The target is prefoldin subunit alpha from Methanopyri.

Target sequence: MAEKKNEQEIQQELQRLIAEINRLQGQMEAINAQIDLIESSISELNRVEETLKGVKELEGDEEVLVPVGAQSFVRACVTDTERVIVGIGAGVAVERTIDEALESIDDQRQELEKARAEAQQKLQELAQELQEKQRKAQELAQQLEGAQRIAQQSGGG

Starting minibinder sequence: SEEIIELLVEQHPEYNKSLLELMQELIDNMGDEEAEEEIQEEIRELKDGYKEIVQKLAKENPDIIRIN

Predicted complex (target, then binder):
């Protein structure tokens, strides 16, 4: 009676621990995906910054090649090298000077770098918690095997 | 109009920051179906509220550009 209850208690605890391990693994996968998105956003901001600095250097009559797909281009002139149109979501944009846009890009990059660092720290914390729970699960699995061996030996009656 | 544009410019990064925080909170509560549902509702409300404010101001101010 007590030996069967002890085995059931160990098995229940091991099942709870395995569920926690699976949850932690899912959280770590989600955080990694978030980090990837943040890094893509930072790369996009860096490319936009480079492009805006280039536009700022253009003379009013200089032609640029605008890609239209299939390695094909149209010639265009940038008609306004001082102001740009910046999207703010919900199908809306506002006009800003290039310097205002560059300042905003720098601020956005700093916030994304902070978010990346926080996500990386959290990932490291979850990895440590996962390792600890995996060790406990291994210990419980060994205890369960021992309890099952004892229960089989005494069940011969 | 310039005052409105400055307001929108300030609101956009705050919206992005709030969205990132809620997405992190969703990850923190993974496995808790009730908490996940509540946080997902908060994300929907944040998105809808931001859209409503921005589109209203764009409709009231011709200097704000609508992208089709």
């Amino acid at each position: 009676m007590a030996e069967k209850k002890n085995e059931q208690e160990i098995q229940q605890e091991l099942q709870r621990l395995i569920a926690e391990i699976n949850r932690l693994q899912g959280q770590m996968e989600a955080i990694n995906a978030q980090i990837d998105l943040i890094e893509s956003s930072i790369s996009e901001l860096n490319r936009v910054e480079e492009t805006l600095k280039g536009v700022k250097e253009l003379e009013g009559d200089e032609e640029v090649l605008v890609p239209v797909g299939a390695q094909s281009f149209v010639r265009a002139c940038v008609t306004d090298t001082e102001r740009v149109i910046v999207g703010i979501g919900a199908g809306v944009a506002v006009e800003r000077t290039i310097d205002e846009a560059l300042e905003s890009i720098d601020d956005q990059r700093q916030e994304l770098e902070k978010a990346r660092a926080e996500a990386q720290q959290k990932l490291q914390e979850l990895a440590q918690e996962l390792q600890e729970k995996q060790r406990k699960a291994q210990e419980l699995a060994q205890q369960l095997e021992g309890a099952q061996r004892i229960a089989q030996q005494s069940g011969g009656g | 109009s310039e005052e409105i544009i400055e307001l929108l410019v300030e609101q956009h990064p705050e919206y992005n920051k709030s969205l990132l925080e809620l997405m992190q909170e969703l990850i923190d509560n993974m496995g808790d179906e009730e908490a996940e549902e509540e946080i997902q509702e908060e994300i929907r409300e944040l998105k809808d509220g931001y859209k409503e404010i921005v589109q209203k101001l764009a409709k009231e101010n011709p200097d704000i550009i609508r992208i089709n």

All structures and binding effects here are computational predictions, with no experimental measurements behind them.

What is the expected affinity change for the binder variant M23D/K51A?

Result: A predicted increase over the starting design. In the binder's second helix, A51 only grazes target A90, where the lysine rested against it. In the first helix, position 23 stays marginal to target Q34. Binder L20 gains contact with Q34, while V54 loses A90. These shifts do not clearly explain the gain or credit either substitution. This variant becomes the template, the best design so far, on which new substitutions are made.

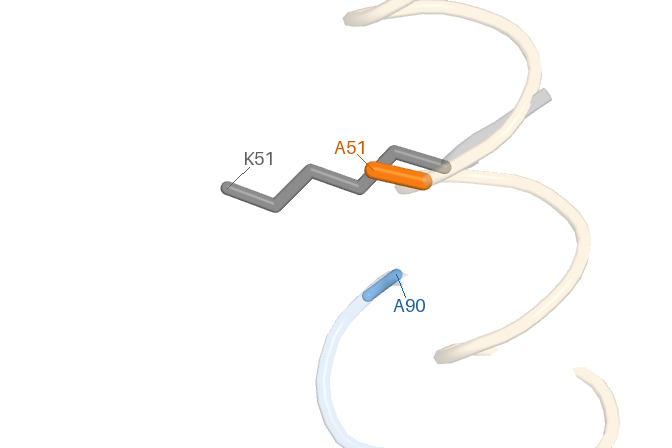
K51A beside target A90, with the old side chain gray, the new one orange and target residues blue. Only one of the repeated predictions is pictured each time, with dashes for its possible hydrogen bonds; the text goes by what most predictions agree on, which may be fewer bonds.

Is E6L/R66K predicted to be better than, worse than or tied with the template?

Result: Worse, by a large margin. Binder E6, in the first helix, forms a salt bridge with target R96, although it also lies near the like-charged E100. Leucine makes no lasting contact there. Loop position 66 only brushes target G91 as either residue, so the lost charge pairing is a plausible cause.

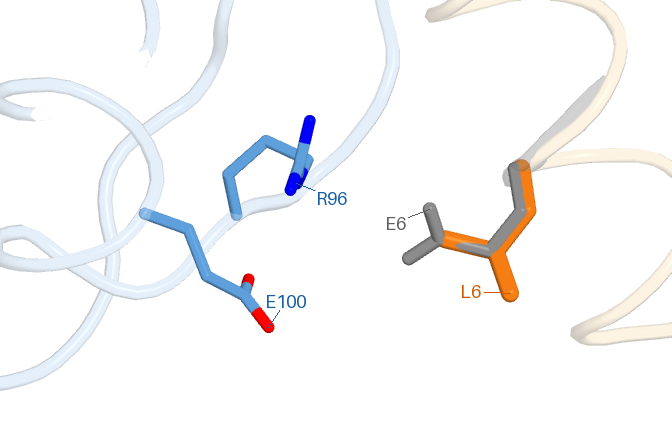
E6L with target R96 and E100.

Is H12Y/Q24F expected to bind the target less well than the template?

Result: No, it is predicted to bind better. Both positions are in the binder's first helix. Y12 keeps the histidine's contact with target I88 and extends to G89. Where Q24 hardly reached target Q34, F24 lies against Q34, I38 and A119, while binder L20 loses its hold on Q34. Aromatic rings plausibly cover these largely nonpolar patches better, though their contributions cannot be separated. This variant becomes the template.

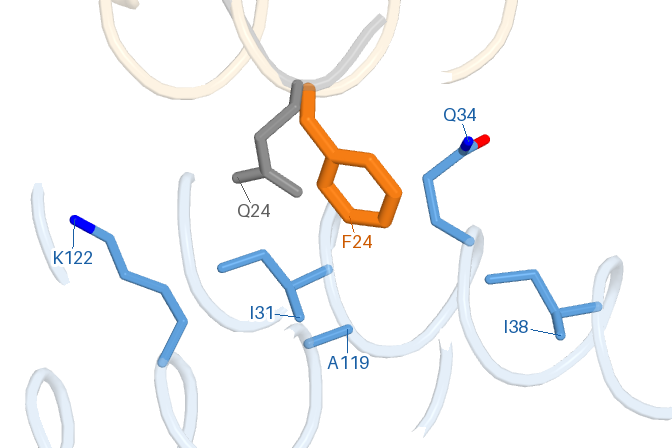
Q24F with target I31, Q34, I38, A119 and K122.

Would M30Y/I65L leave predicted binding unaffected?

Result: Yes, essentially unaffected. In the loop after the binder's first helix, Y30 keeps the methionine's contacts with target G26 and Q27 and adds R23. Near the C-terminus, L65 preserves the isoleucine's contacts with target I85 and A93, including a backbone hydrogen bond to A93. The template stays.

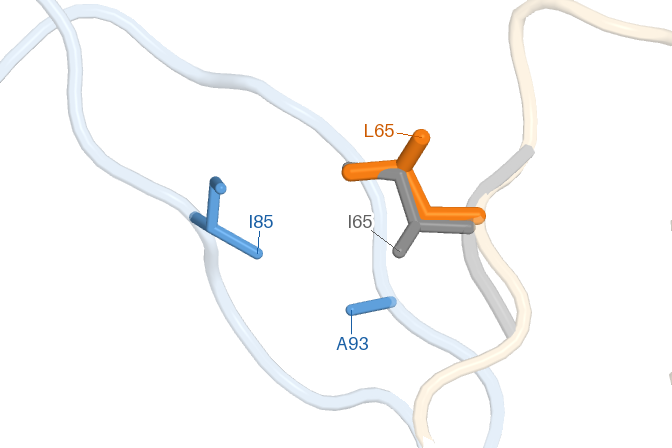
I65L with target I85 and A93.

How is affinity expected to change with Y12L/A58F?

Result: A large predicted decrease. Binder L12 still meets target I88 but no longer reaches G89. In the second helix, F58 contacts target V92 as alanine did, and binder V54 and I64 gain contacts with A90 and V92. Losing the flat ring at 12 or forcing bulk into 58 could each be responsible.

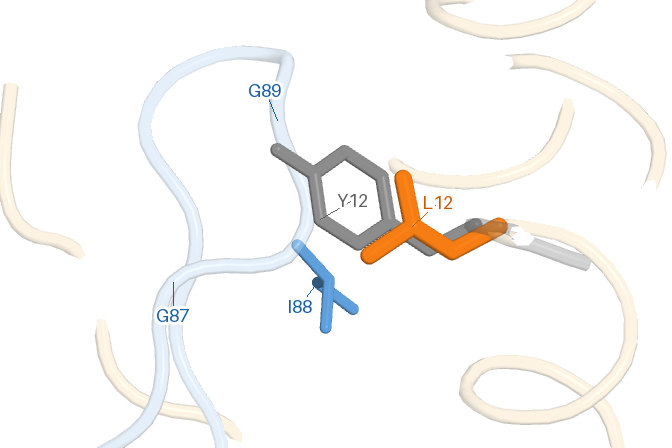
Y12L with target G87, I88 and G89.

Which tag fits the prediction for I4L/R66Q: better, worse or tie?

Result: Tie. Binder position 4, early in the first helix, has no persistent target contact with either side chain. Q66 skims target G91 just as arginine did, suggesting that a positive charge is unnecessary there. The template is kept.

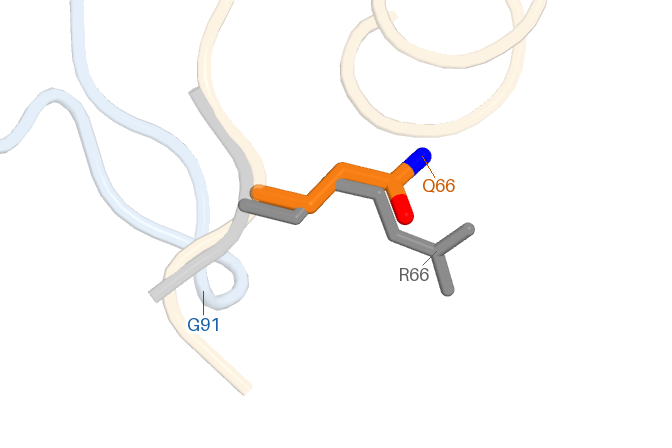
R66Q with target G91.

Is Y12R/L20Y modelled as a weaker binder than the template?

Result: Yes, it is predicted to be weaker. Binder R12 touches target I88 and hydrogen-bonds to its backbone, but gives up G89. In the first helix, Y20 trades the leucine's faint contacts with target Q34, I38 and A115 for contact with L112, and binder F24 loses I38. The new interactions apparently fail to repay the lost ones.

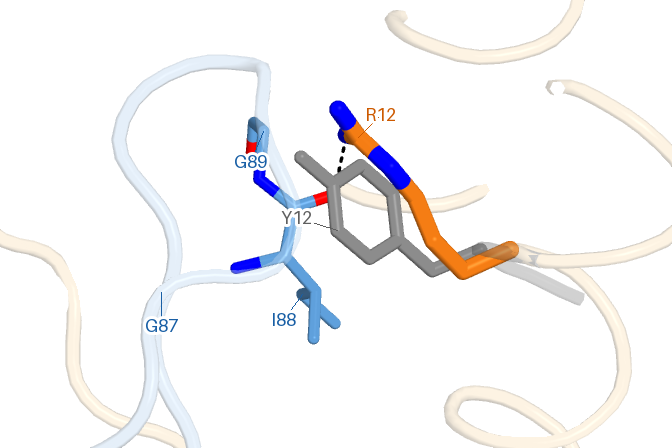
Y12R with target G87, I88 and G89.

Is it true that I65L/R66Q would leave computed binding unchanged?

Result: Yes, about unchanged. Binder L65 touches target A93 less but retains the backbone hydrogen bond and its contact with I85. Q66 remains peripheral, near target G91 and V92. This loop seems to accept changes that preserve its backbone pairing with the target strand.

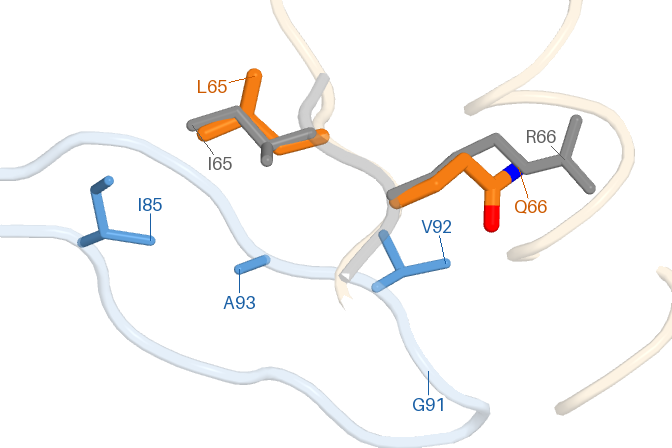
I65L/R66Q with target I85, G91, V92 and A93.

What affinity change is expected for V54A/I65L?

Result: None to speak of in the prediction. Shortening binder V54, in the second helix, reduces its contact with target V92 to a light touch on V92 and A90. Binder Y50 gains contacts with target G89 and A90, which may compensate. L65 retains the isoleucine's interactions, and the template stands.

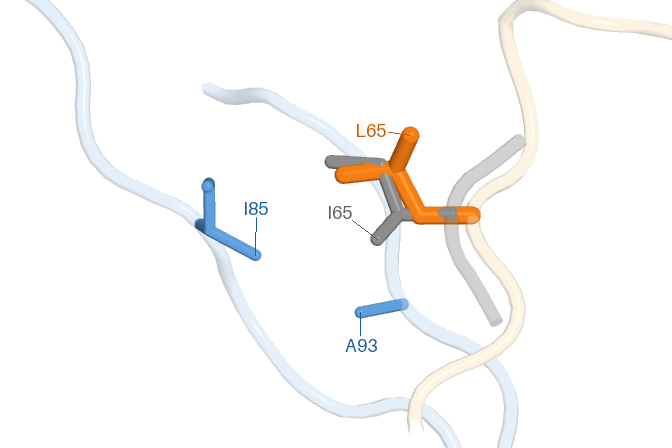
I65L with target I85 and A93.

Does M30Y/I64V come out better, worse or tied in predicted binding?

Result: Tied. Binder Y30 again adds target R23 to its contacts. In the C-terminal loop, V64 only skims target V92, A93 and V94, whereas isoleucine sat against V94. Either both effects are small or they cancel.

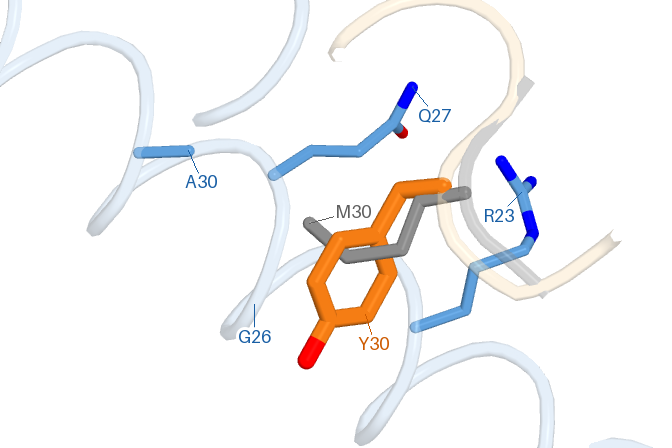
M30Y with target R23, G26, Q27 and A30.

Is D28E/I67V predicted to bind worse than the template?

Result: No, it is predicted to be equivalent. At the end of the binder's first helix, E28 gives up the aspartate's salt bridge with target K122 and makes a backbone hydrogen bond to Q27. In the C-terminal loop, V67 loses target A93 but keeps G91, V92 and the backbone hydrogen bond to G91. The K122 salt bridge therefore looks dispensable.

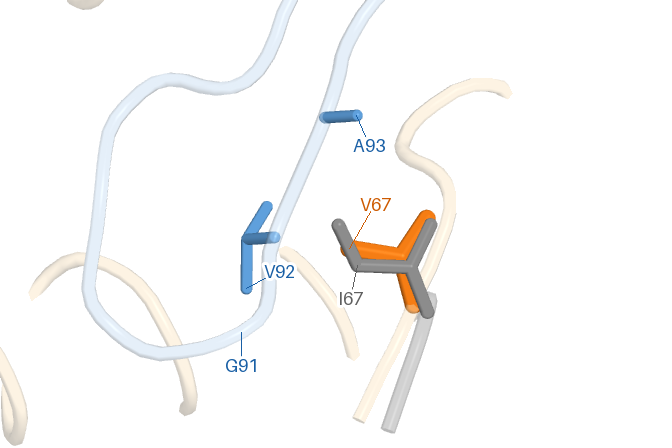
I67V with target G91, V92 and A93.

Would modelled binding be unaffected by F24L/Q55F?

Result: No, it is predicted to drop sharply. Binder L24 loses target I38 and A119 and scarcely reaches Q34. In the second helix, Q55 touches target A90 and hydrogen-bonds to its backbone. A phenylalanine side chain cannot make that bond, and F55 has no lasting target contact. Binder A58 also loses V92 as nearby contacts rearrange. Both substitutions plausibly contribute.

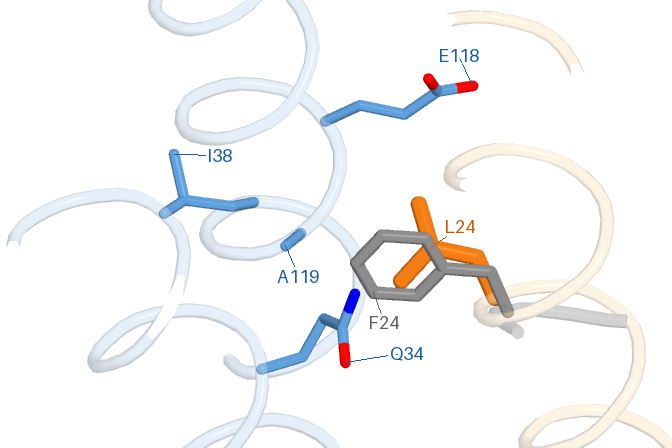
F24L with target Q34, I38, E118 and A119.

What is the expected effect of I5M/Y50T on affinity?

Result: A large predicted decrease. In the binder's first helix, M5 keeps the isoleucine's contact with target V94. In the second, T50 loses the tyrosine's hydrogen bond to the backbone of target I88, presumably because it is too short. Binder F24 and I64 also slip from I38 and V94, respectively. Y50T is the likelier cause, though it is not tested alone.

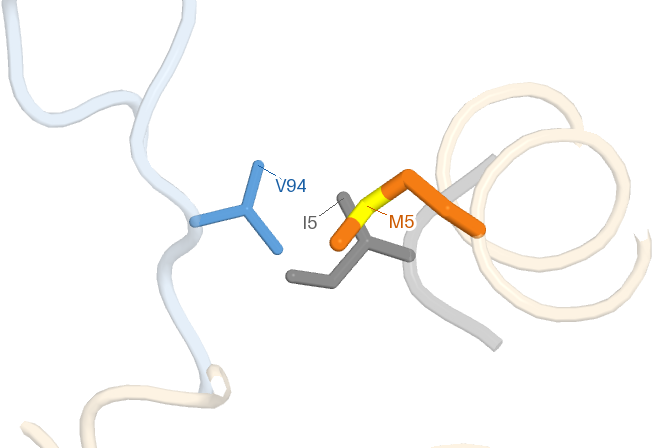
I5M with target V94.

Should K17R/A58I be tagged better, worse or tie for predicted binding?

Result: Worse. In the binder's first helix, R17 forms a salt bridge with target E111, which lysine hardly reached. I58 still meets target V92, but binder Q55 loses its hydrogen bond to A90, and I64 moves from V94 to V92. Together with A58F, this suggests that bulk at 58 disturbs the fit along the target strand.

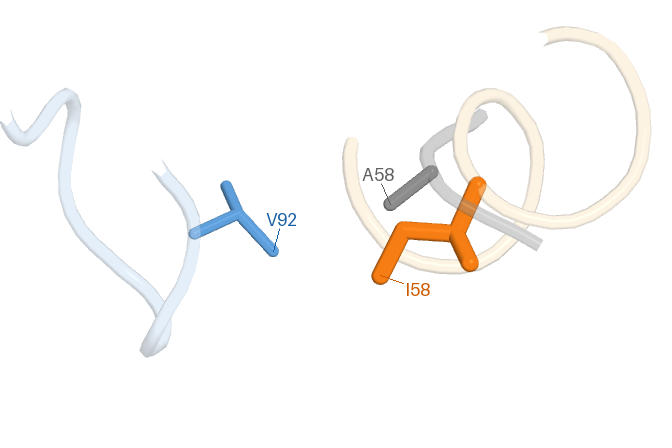
A58I with target V92.

Does I5Y/F24H bind worse than the template in the predictions?

Result: Yes, far worse. Binder Y5 loses target V94, and its neighbours shift: L8 leaves I88 for V94 and R96, and V9 loses R96. H24 hydrogen-bonds to target Q34 but abandons I38 and A119. Tyrosine may be too bulky at 5, and histidine too polar at 24.

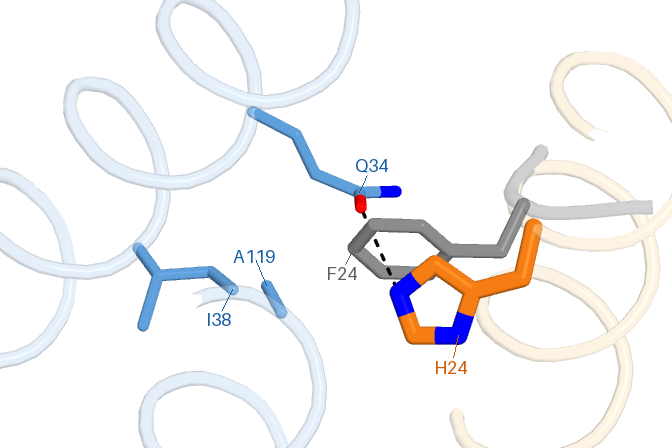
F24H with target Q34, I38 and A119.

Is it true that F24L/R66K would make no difference to predicted binding?

Result: No, binding is expected to drop. Binder L24 only grazes target I31 and Q34, losing I38 and A119, while K66 stays marginal to G91. Leucine probably cannot span the patch that the ring covers. The drop is smaller than with F24L/Q55F, hinting that Q55F carries its own cost.

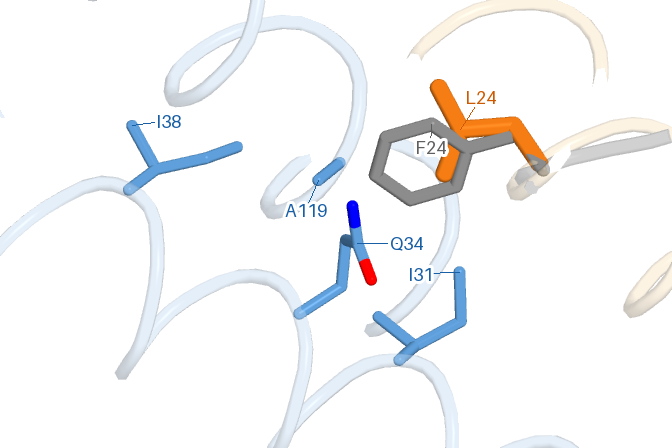
F24L with target I31, Q34, I38 and A119.

What change in affinity is expected from F24M/I27A?

Result: A predicted decrease. Binder M24 reaches target Q34 and A119 but misses I38. Further along the first helix, A27 keeps target A30 and I31 but loses the isoleucine's contact and backbone hydrogen bond with Q27. New contacts from binder L20 to A115 and M30 to A30 apparently do not make up for the smaller side chains.

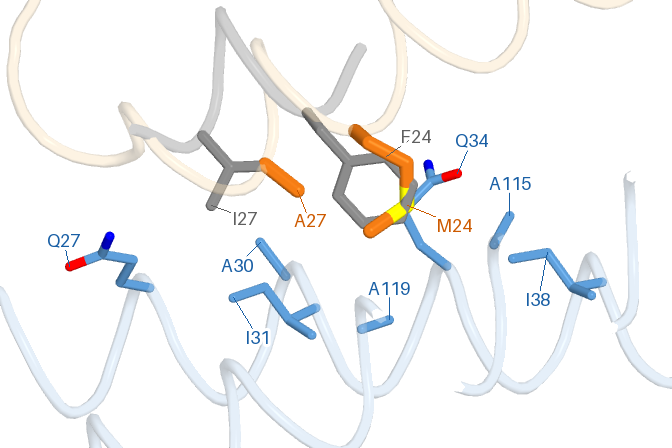
F24M/I27A with target Q27, A30, I31, Q34, I38, A115 and A119.

Better, worse or tie: what is predicted for F24Y/D28N?

Result: Worse. Binder Y24 only brushes target Q34, E118 and A119 and loses I38, while the uncharged N28 loses the salt bridge with K122. Since D28E/I67V tolerates losing that bridge, the likelier problem is the tyrosine hydroxyl, which may not suit this nonpolar patch.

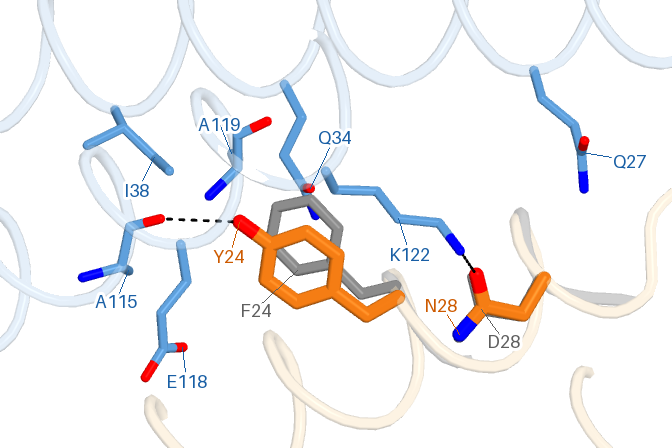
F24Y/D28N with target Q27, Q34, I38, A115, E118, A119 and K122.

Is L20F/R66K expected to be a poorer binder than the template?

Result: Yes, it is predicted to be poorer. Binder F20 settles against target I38 and L112, while F24 loses I38. As with L20Y, a ring at 20 seems to compete with F24. K66 still only skims target G91, but every variant containing R66K fares worse, so a cost from it cannot be excluded.

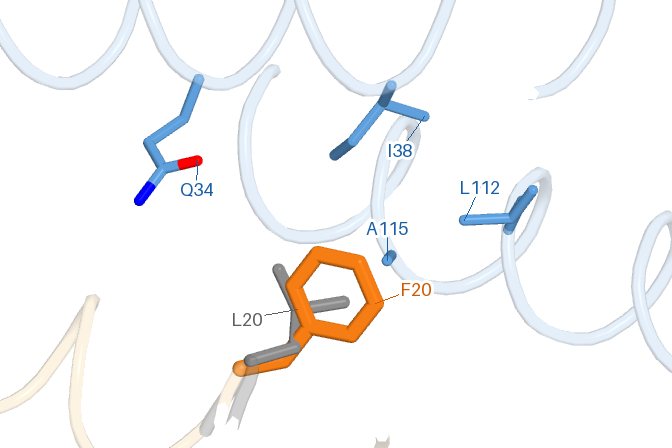
L20F with target Q34, I38, L112 and A115.

The best design overall is the standing template, which carries H12Y/M23D/Q24F/K51A. It has a confidently modelled interface and is predicted to bind better than the starting design.

Final sequence: SEEIIELLVEQYPEYNKSLLELDFELIDNMGDEEAEEEIQEEIRELKDGYAEIVQKLAKENPDIIRIN

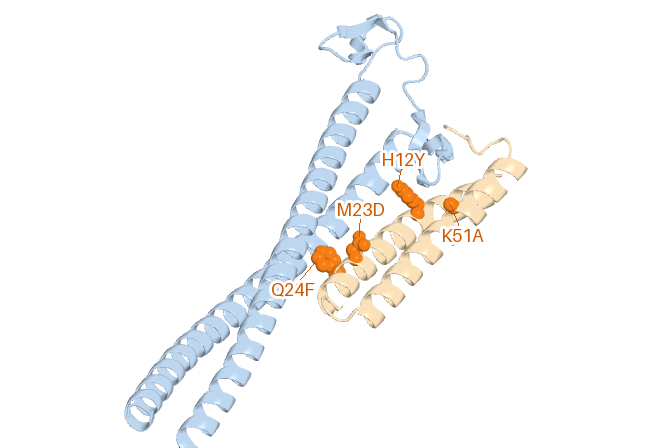
The final complex, with the target pale blue, the binder pale orange and side chains that differ from the start as orange spheres.

What does this target want from a binder?

On the target's helices, the predictions favor phenylalanine at binder position 24, spanning Q34, I38 and A119, with nonpolar I27 against A30 and I31. Variants with leucine, methionine, histidine or tyrosine at 24 all fare worse, as do those with a ring at 20.

Along the target's strands and the loop between them, the predictions favor tyrosine at binder position 12 over I88 and G89, isoleucine at 5 against V94, and a small residue at 58 against V92. They also favor keeping the acidic E6, the hydrogen bonds from Y50 and Q55 to the target backbone at I88 and A90, and the backbone pairing of binder 65 and 67 with target A93 and G91.

Binder positions 4, 28, 30, 54 and 64 to 67 tolerate some substitutions without predicted gain. Because substitutions come in pairs, these preferences are inferences, but they advise against crowding position 58, removing the side chains that bond to the target's backbone, or trading nonpolar coverage at 12 and 24 for a new polar contact.